Student: What does the starting design look like, and how does it sit on its target?

Tutor: It is a nanobody against a DUF6017 domain-containing protein from Eubacteriales. All structures and binding effects here are computed predictions, not measurements.

Student: These are the sequences, each numbered sequentially.

Target: MEAYRQVIKENIEYDILSVKLKSDISMLDEIVDLLTETVCTGKSSLVIAGDTYPAAVVKSKLLKLNSEHIEYVIDCMHANTTDIRNIKKYLLAALFNAPSTIDSYYTSKVNHDMYGGNYE

Starting nanobody: QVQLQESGGGLVQAGGSLRLSCAASGNTSGIRYIGWYRQAPGKEREFVAAIDRGSNGYYADSVKGRFTISRDNAKNTVYLQMNSLKPEDTAVYYCASSQLRYWGQGTQVTVSS

The two are predicted to dock like this:
């Protein structure tokens, strides 16, 4: 478990994120813990957002996450003002899908900024 | 393939200044951060500072206000300006890229009292 924790911290550049996102350090540490425990699961399959995946697939995807994916997920969490009852399930789904959703998210944000602020 | 080359280390008296350079070569387009780590004898390697593509700097608390990280994109070079140096800053300083995938050879900084 500790070996995977260090690999995850290196992959997401934890040393930099812990300084850059100092006000969100509790959420950053929760994400590291969640990634570590999920990657170290003894289960053969996991349910993510209602779908079942082989644990090896989930592990492979989570170990490919980088600092940009983590910042994106934290940004999404701040945009969501709703108190979430099953925070672990929500975070895991967001992290698992981050590589596939991140480009669309930032494209929408850029388009909003271009149209929303351009009349002065 | 990225190569990182540090320079600018040396011996300096306490209260003095040094400027470290990290020249990057190869394909740097995938690098989100270039930063500095240091390791003193008998201690673990610690984060010092990093700079992103937008030239925003991030600093460990122990160096904040004394060290400044900057970059020259035309030269693919990152600089660490170290002011008000203390004996506690004595270490080998390493330049490192995103996810610690690429490391330089290190440059010695020695601060005498």
């Amino acid at each position: 478990m500790e070996a995977y924790r260090q690999v995850i911290k290196e992959n997401i550049e934890y040393d930099i994120l812990s300084v850059k996102l100092k006000s969100d350090i509790s959420m950053l540490d929760e994400i590291v813990d969640l990634l570590t425990e999920t990657v170290c699961t003894g289960k053969s399959s996991l349910v993510i957002a209602g779908d079942t995946y082989p644990a090896a697939v989930v592990k492979s995807k989570l170990l490919k996450l980088n600092s940009e994916h983590i910042e994106y997920v934290i940004d999404c969490m701040h945009a969501n003002t709703t108190d979430i009852r099953n925070i672990k399930k929500y975070l895991l789904a967001a992290l698992f899908n981050a590589p596939s959703t991140i480009d669309s998210y930032y494209t929408s944000k850029v388009n909003h900024d271009m149209y929303g602020g351009n009349y002065e | 393939q990225v190569q990182l080359q540090e320079s600018g280390g040396g011996l300096v008296q306490a209260g003095g200044s040094l400027r470290l350079s990290c020249a990057a070569s190869g394909n740097t387009s995938g690098i989100r951060y270039i930063g500095w780590y240091r390791q003193a004898p008998g201690k673990e390697r610690e984060f010092v500072a990093a700079i992103d593509r937008g030239s925003n700097g991030y600093y460990a608390d122990s160096v904040k206000g004394r060290f400044t990280i900057s970059r020259d994109n035309a030269k693919n070079t990152v600089y660490l300006q170290m002011n008000s140096l203390k004996p506690e800053d004595t270490a080998v300083y390493y330049c490192a890229s995103s996810q610690l995938r690429y490391w330089g050879q290190g440059t010695q900084v020695t601060v005498s009292s």

Tutor: In CDR1, Tyr33 packs against target Glu13 and Ile16 and hydrogen-bonds to Lys20 and Glu71. Its neighbour Arg32 forms a salt bridge with target Glu13, touches Asn66 and hydrogen-bonds to Ser67. In CDR2, Ala50 meets target Ile16 and Tyr58 meets Lys20, while Gln99 in CDR3 makes a backbone hydrogen bond with target Glu13.

The framework contributes too: Phe47 covers target Asp15, Ile16 and Val19, Tyr37 touches Asp15, and Asp61 pairs with Lys22. This design is the first reference.

Student: What happens with R32N and Y58Q?

Tutor: The pair is predicted to be harmless but no real gain, so the reference stays. Binder Asn32 keeps the bond to target Ser67 and trades Glu13 and Asn66 for packing on Glu68. Binder Gln58 touches target Ile16 and Lys20. Binder Arg53 gains a salt bridge with target Glu68, perhaps offsetting the lost one.

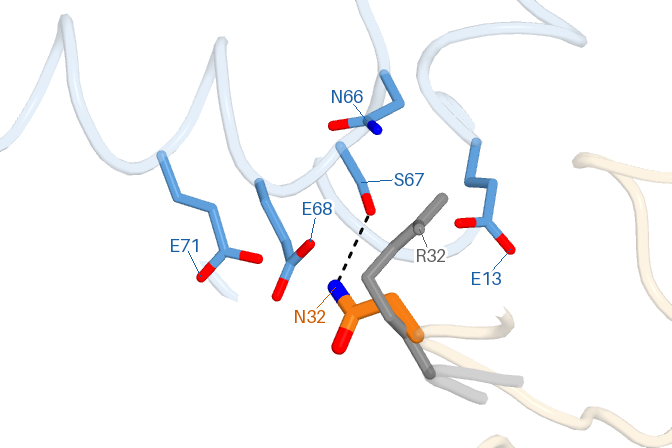
R32N near target Glu13, Ser67 and Glu68, with the old side chain gray, the new one orange and target residues blue. These views use one predicted model apiece and draw its polar contacts as dashes; some don't hold up in repeat predictions, and the text doesn't count them.

Student: And Y33E, Y58N and Y59W?

Tutor: The predicted effect is strongly negative, with no reliable pose. Glutamate replaces binder Tyr33's ring with a negative charge near target Glu13 and Glu71, which may repel it. Tyr58's ring goes too, so the cause is uncertain.

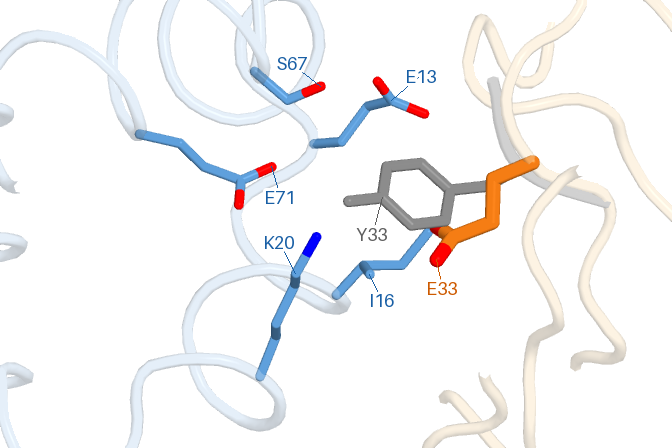
Y33E laid onto the reference pose, near target Glu13, Lys20 and Glu71.

Student: How about Y33I, Y59F and S98G?

Tutor: This ranks far lower, and its placement is uncertain. Isoleucine is hydrophobic but cannot make binder Tyr33's hydrogen bonds. Binder Tyr59 and Ser98 only graze the target, so I suspect position 33.

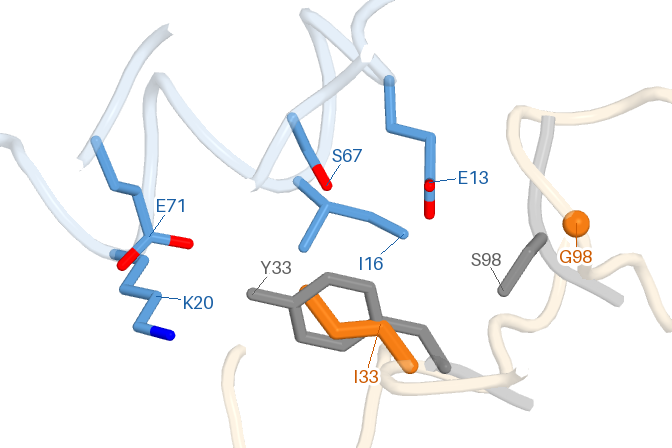
Y33I and S98G with target Glu13, Ile16, Lys20 and Glu71.

Student: What about Y33R, Y58S and S98E?

Tutor: They are predicted to weaken binding greatly, leaving no trustworthy pose. Binder Arg33 could suit the target's glutamates, but would also sit near its positive Lys20. Serine at binder position 58 offers that lysine little to pack against.

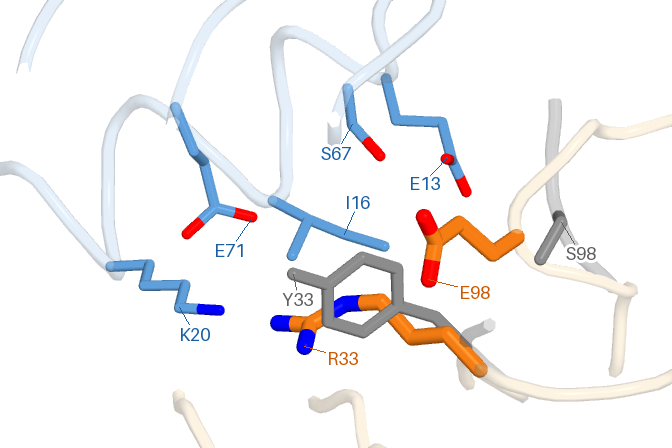
Y33R and S98E laid onto the reference pose, near target Glu13, Lys20 and Glu71.

Student: Suppose Y33I comes with Y59D?

Tutor: That also ranks far lower, without a dependable pose. The change shared with the earlier isoleucine round is at binder position 33, which points toward the lost ring and hydroxyl, though Asp59 may contribute.

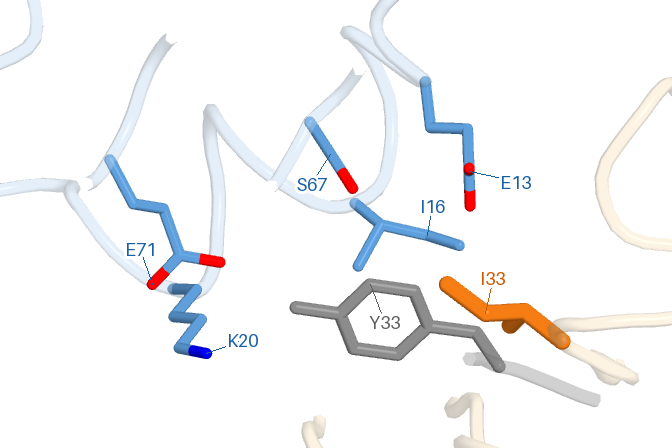
Y33I with target Ile16, Lys20 and Glu71.

Student: What do Y59F and Q99A do?

Tutor: They are predicted to strengthen binding, and both enter the new reference. Binder Phe59 just brushes target Val19, as tyrosine does. Binder Ala99 packs on target Glu13 in place of the backbone hydrogen bond.

In this model, binder Arg101 pairs with target Glu10 and hydrogen-bonds to Asn11 and the Val7 backbone. A smaller residue at 99 may help CDR3 settle, but neither change is isolated.

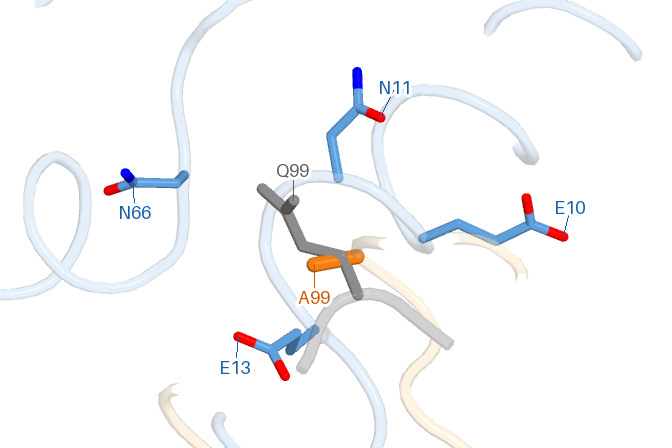
Q99A with target Glu10, Asn11 and Glu13.

Student: How do Y33W, A99S and R101K fare?

Tutor: They are predicted to be very harmful, and no pose is convincing. Tryptophan keeps binder position 33 aromatic, but is bulkier and lacks the hydroxyl. The CDR3 changes may also disturb contacts around target Glu10 and Glu13.

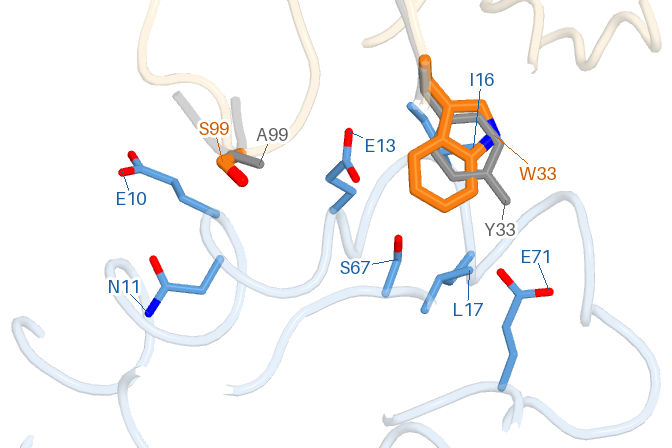
Y33W and A99S laid onto the reference pose, near target Glu13, Ile16 and Glu71.

Student: And A50I, Y58I and R101I?

Tutor: The design ranks far lower and cannot be placed with confidence. Binder Ala50 already touches target Ile16, so isoleucine may crowd it. The binder also gives up Tyr58's ring and Arg101's polar bonds.

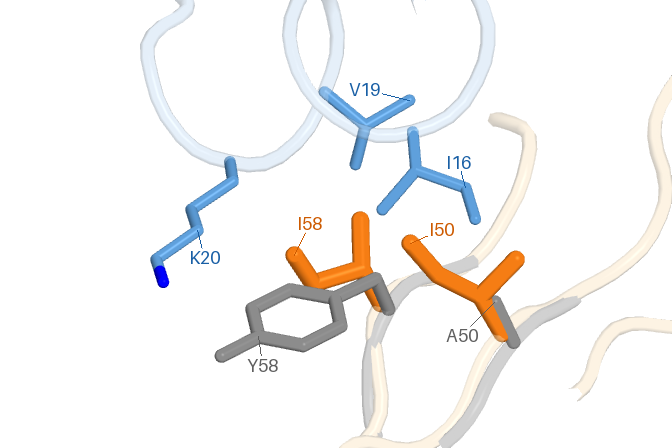
Y58I and A50I laid onto the reference pose, near target Ile16, Val19 and Lys20.

Student: What comes of Y33L, A50V and S98R?

Tutor: A large negative effect is predicted, again with an unresolved pose. Binder Leu33 has no hydrogen-bonding side chain, Val50 adds bulk beside target Ile16, and Arg98 replaces a serine bonded to target Glu10's backbone. Any of these could matter.

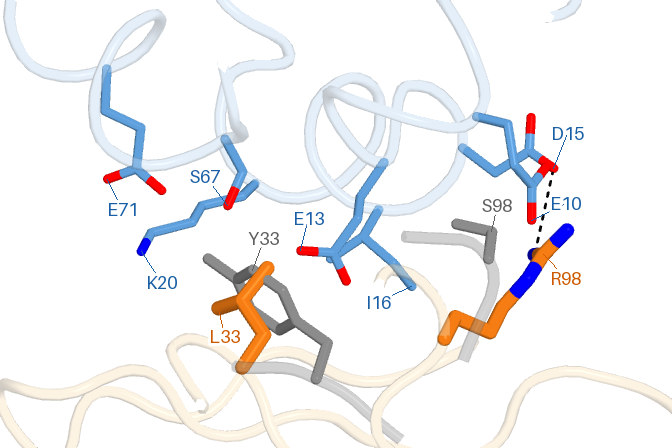
Y33L and S98R with target Glu10, Glu13, Ile16 and Lys20.

Student: What about R32N, A50P and R101L?

Tutor: Predicted binding weakens sharply, and no credible pose emerges. Binder Arg32, now paired with target Glu68 and Glu71, loses its charge, as does Arg101. Since R32N is tolerated earlier, I lean toward the other changes; proline may distort the binder's strand at 50.

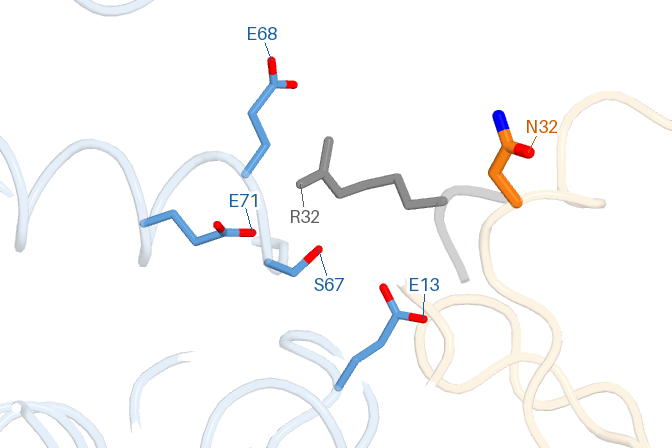
R32N laid onto the reference pose, near target Ser67, Glu68 and Glu71.

Student: How does F59Y with A99G and R101E compare?

Tutor: It ranks lower. Binder Gly99 trades packing on target Glu13 for a backbone hydrogen bond. Binder Glu101 holds no lasting contact, plausibly because target Glu10 repels it. The binder gains Tyr58 packing on target Val19, but loses Phe47's contact there, Tyr37's with Asp15 and Arg32's salt bridge with Glu68.

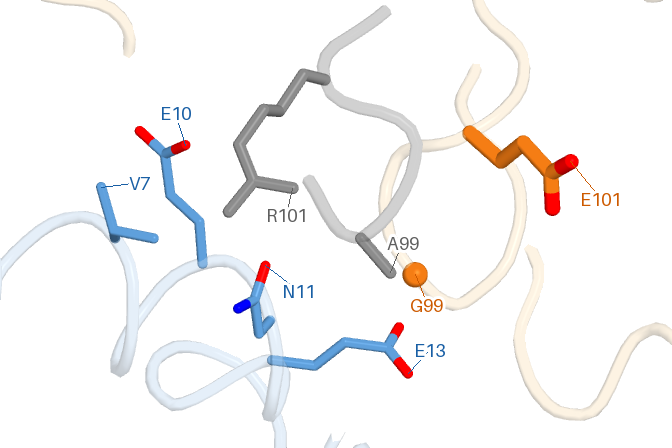
A99G and R101E with target Val7, Glu10, Asn11 and Glu13.

Student: And R32I, S98N and R101K?

Tutor: These are predicted to be helpful, and all three carry into the new reference. Binder Ile32 gives up arginine's polar bonds and packs against target Asn66 and Glu68. Binder Asn98 and Lys101 keep no stable contact.

Meanwhile, binder Arg53 pairs with target Glu68, Tyr33 adds packing on Ser67, and Leu100 rests on Glu10. Better overall fit may outweigh the lost bonds, though no single change earns the credit.

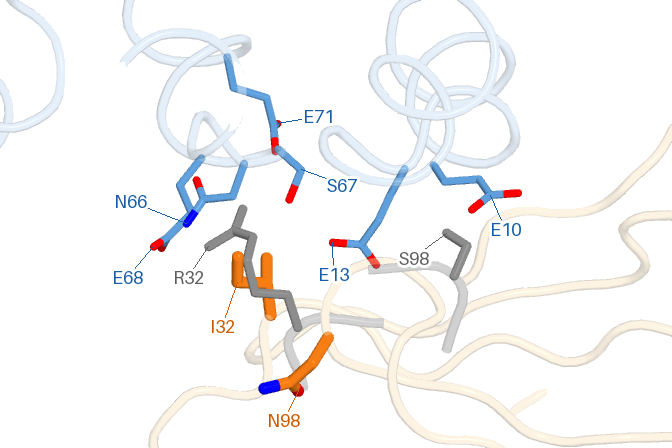
R32I and S98N with target Glu10, Asn66, Ser67 and Glu68.

Student: What follows from I32R, A99Q and L100P?

Tutor: The predicted effect is negative, and the pose shifts. Binder Arg32 regains its bond to target Ser67, Gln99 its backbone bond to Glu13, and Lys101 pairs with Glu13. However, binder Pro100 leaves target Glu10, Arg53 loses Glu68, and Tyr33 loses Ser67. The new polar bonds apparently do not compensate.

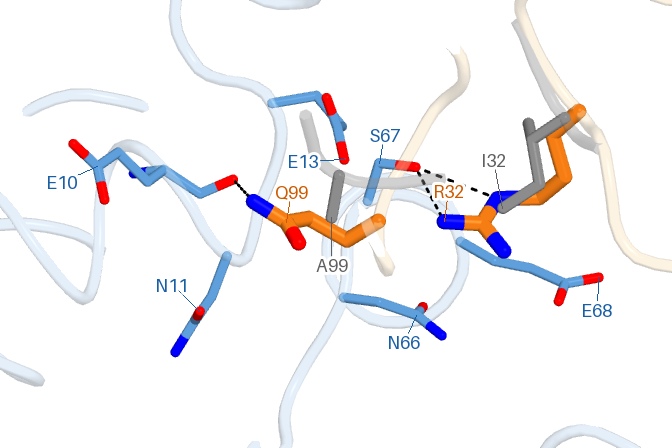
I32R and A99Q with target Glu13, Asn66 and Ser67, the old binder laid onto the new pose.

Student: What about Y33D with A99I?

Tutor: It ranks far lower. Binder Asp33 still touches target Ile16 and forms a salt bridge with Lys20, but sits near the like charge of Glu13 and lacks tyrosine's bond to Glu71. Binder Ile99 loses alanine's packing on target Asn11, and Leu100 comes off Glu10. Both loops may be contributing.

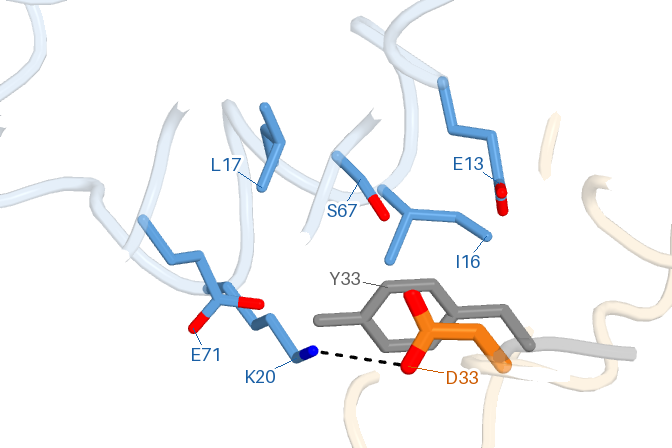
Y33D with target Glu13, Ile16, Lys20 and Glu71.

Student: And I32L, F59E and L100F?

Tutor: They are predicted to weaken binding. Binder Leu32 keeps target Glu68 but misses Asn66, Phe100 fails to hold Glu10, and Arg53's salt bridge disappears. Binder Glu59 remains peripheral. Shape seems to matter beyond hydrophobicity.

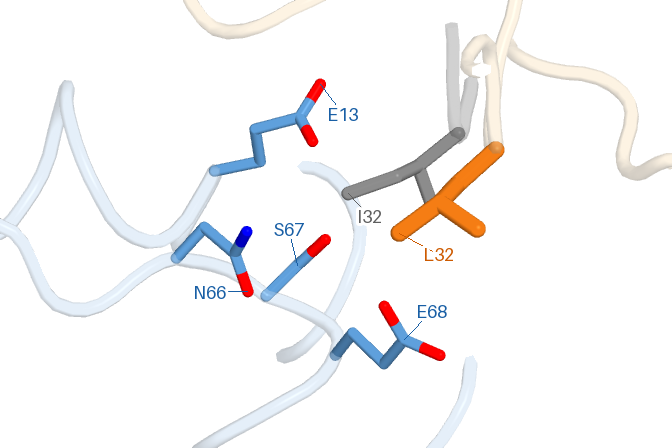
I32L with target Asn66 and Glu68.

Student: How do I32K, Y58F and L100T turn out?

Tutor: The combination is predicted to be harmful. Binder Lys32 pairs with target Glu71 but approaches Lys20, which may repel it. Binder Phe58 packs on target Val19 and Lys20, while Thr100 loses Glu10 and Ala99 loses Asn11.

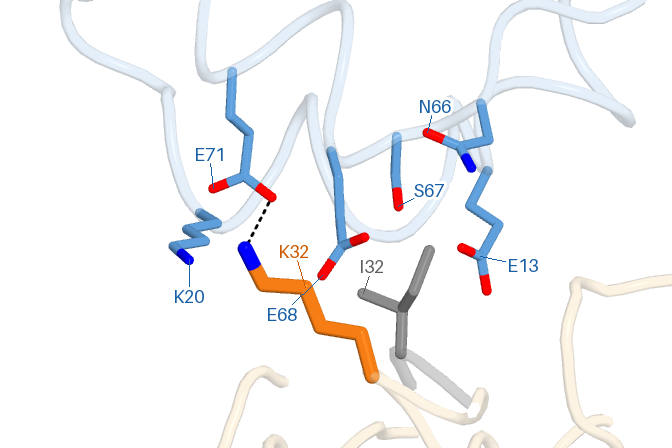
I32K with target Lys20, Glu68 and Glu71.

Student: What happens with R53N and Y58R?

Tutor: The predicted effect is heavily negative, with no confident placement. Binder Asn53 cannot form a salt bridge with target Glu68, and Arg58 puts a positive charge where tyrosine packs on target Lys20. Either could be responsible.

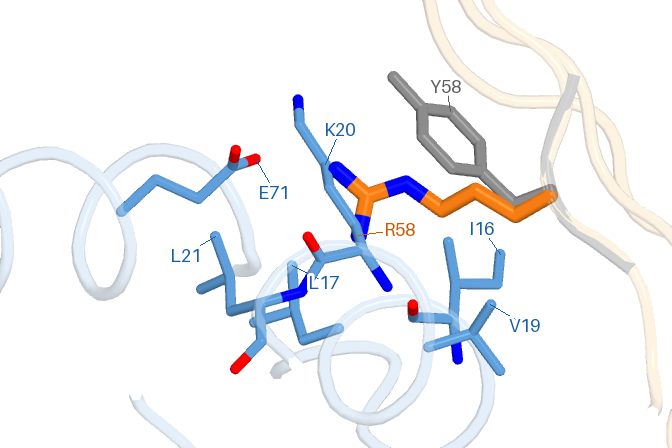
Y58R laid onto the reference pose, near target Ile16, Val19 and Lys20.

Student: Which design is best overall?

Tutor: The one carrying R32I, Y59F, S98N, Q99A and R101K. It ranks far higher than the start, with a moderately confident predicted interface.

Final nanobody: QVQLQESGGGLVQAGGSLRLSCAASGNTSGIIYIGWYRQAPGKEREFVAAIDRGSNGYFADSVKGRFTISRDNAKNTVYLQMNSLKPEDTAVYYCASNALKYWGQGTQVTVSS

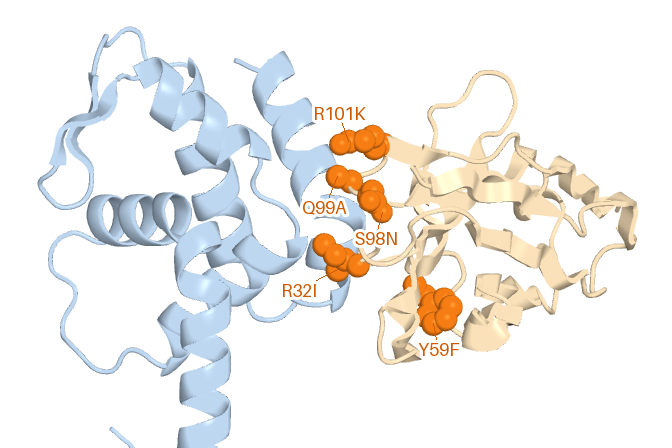
The final complex, target pale blue and binder pale orange, with side chains that differ from the start as orange spheres.

Student: So what does this target want from a binder?

Tutor: The predictions favor covering target Ile16 and its neighbours with binder Tyr33, Phe47 and a small Ala50, with Tyr58 against target Lys20. Tyr33 combines a packing ring with a hydroxyl suited to target Lys20 and Glu71. Every design replacing it, or Ala50, ranks far lower, though always with other changes.

Around that core, they favor binder Ile32 against target Asn66 and Glu68, a positive Arg53 paired with Glu68, and Ala99 and Leu100 against Asn11 and Glu10. Binder Phe59, Asn98 and Lys101 come along without clear roles in the final contacts.

They disfavor designs with extra bulk at binder position 50, acids near target Glu10 or Glu13, or positive charges close to Lys20. Binder Lys64 still lies near the like charge of target Lys22, an untested point. Because the changes come in groups, these preferences remain inferences.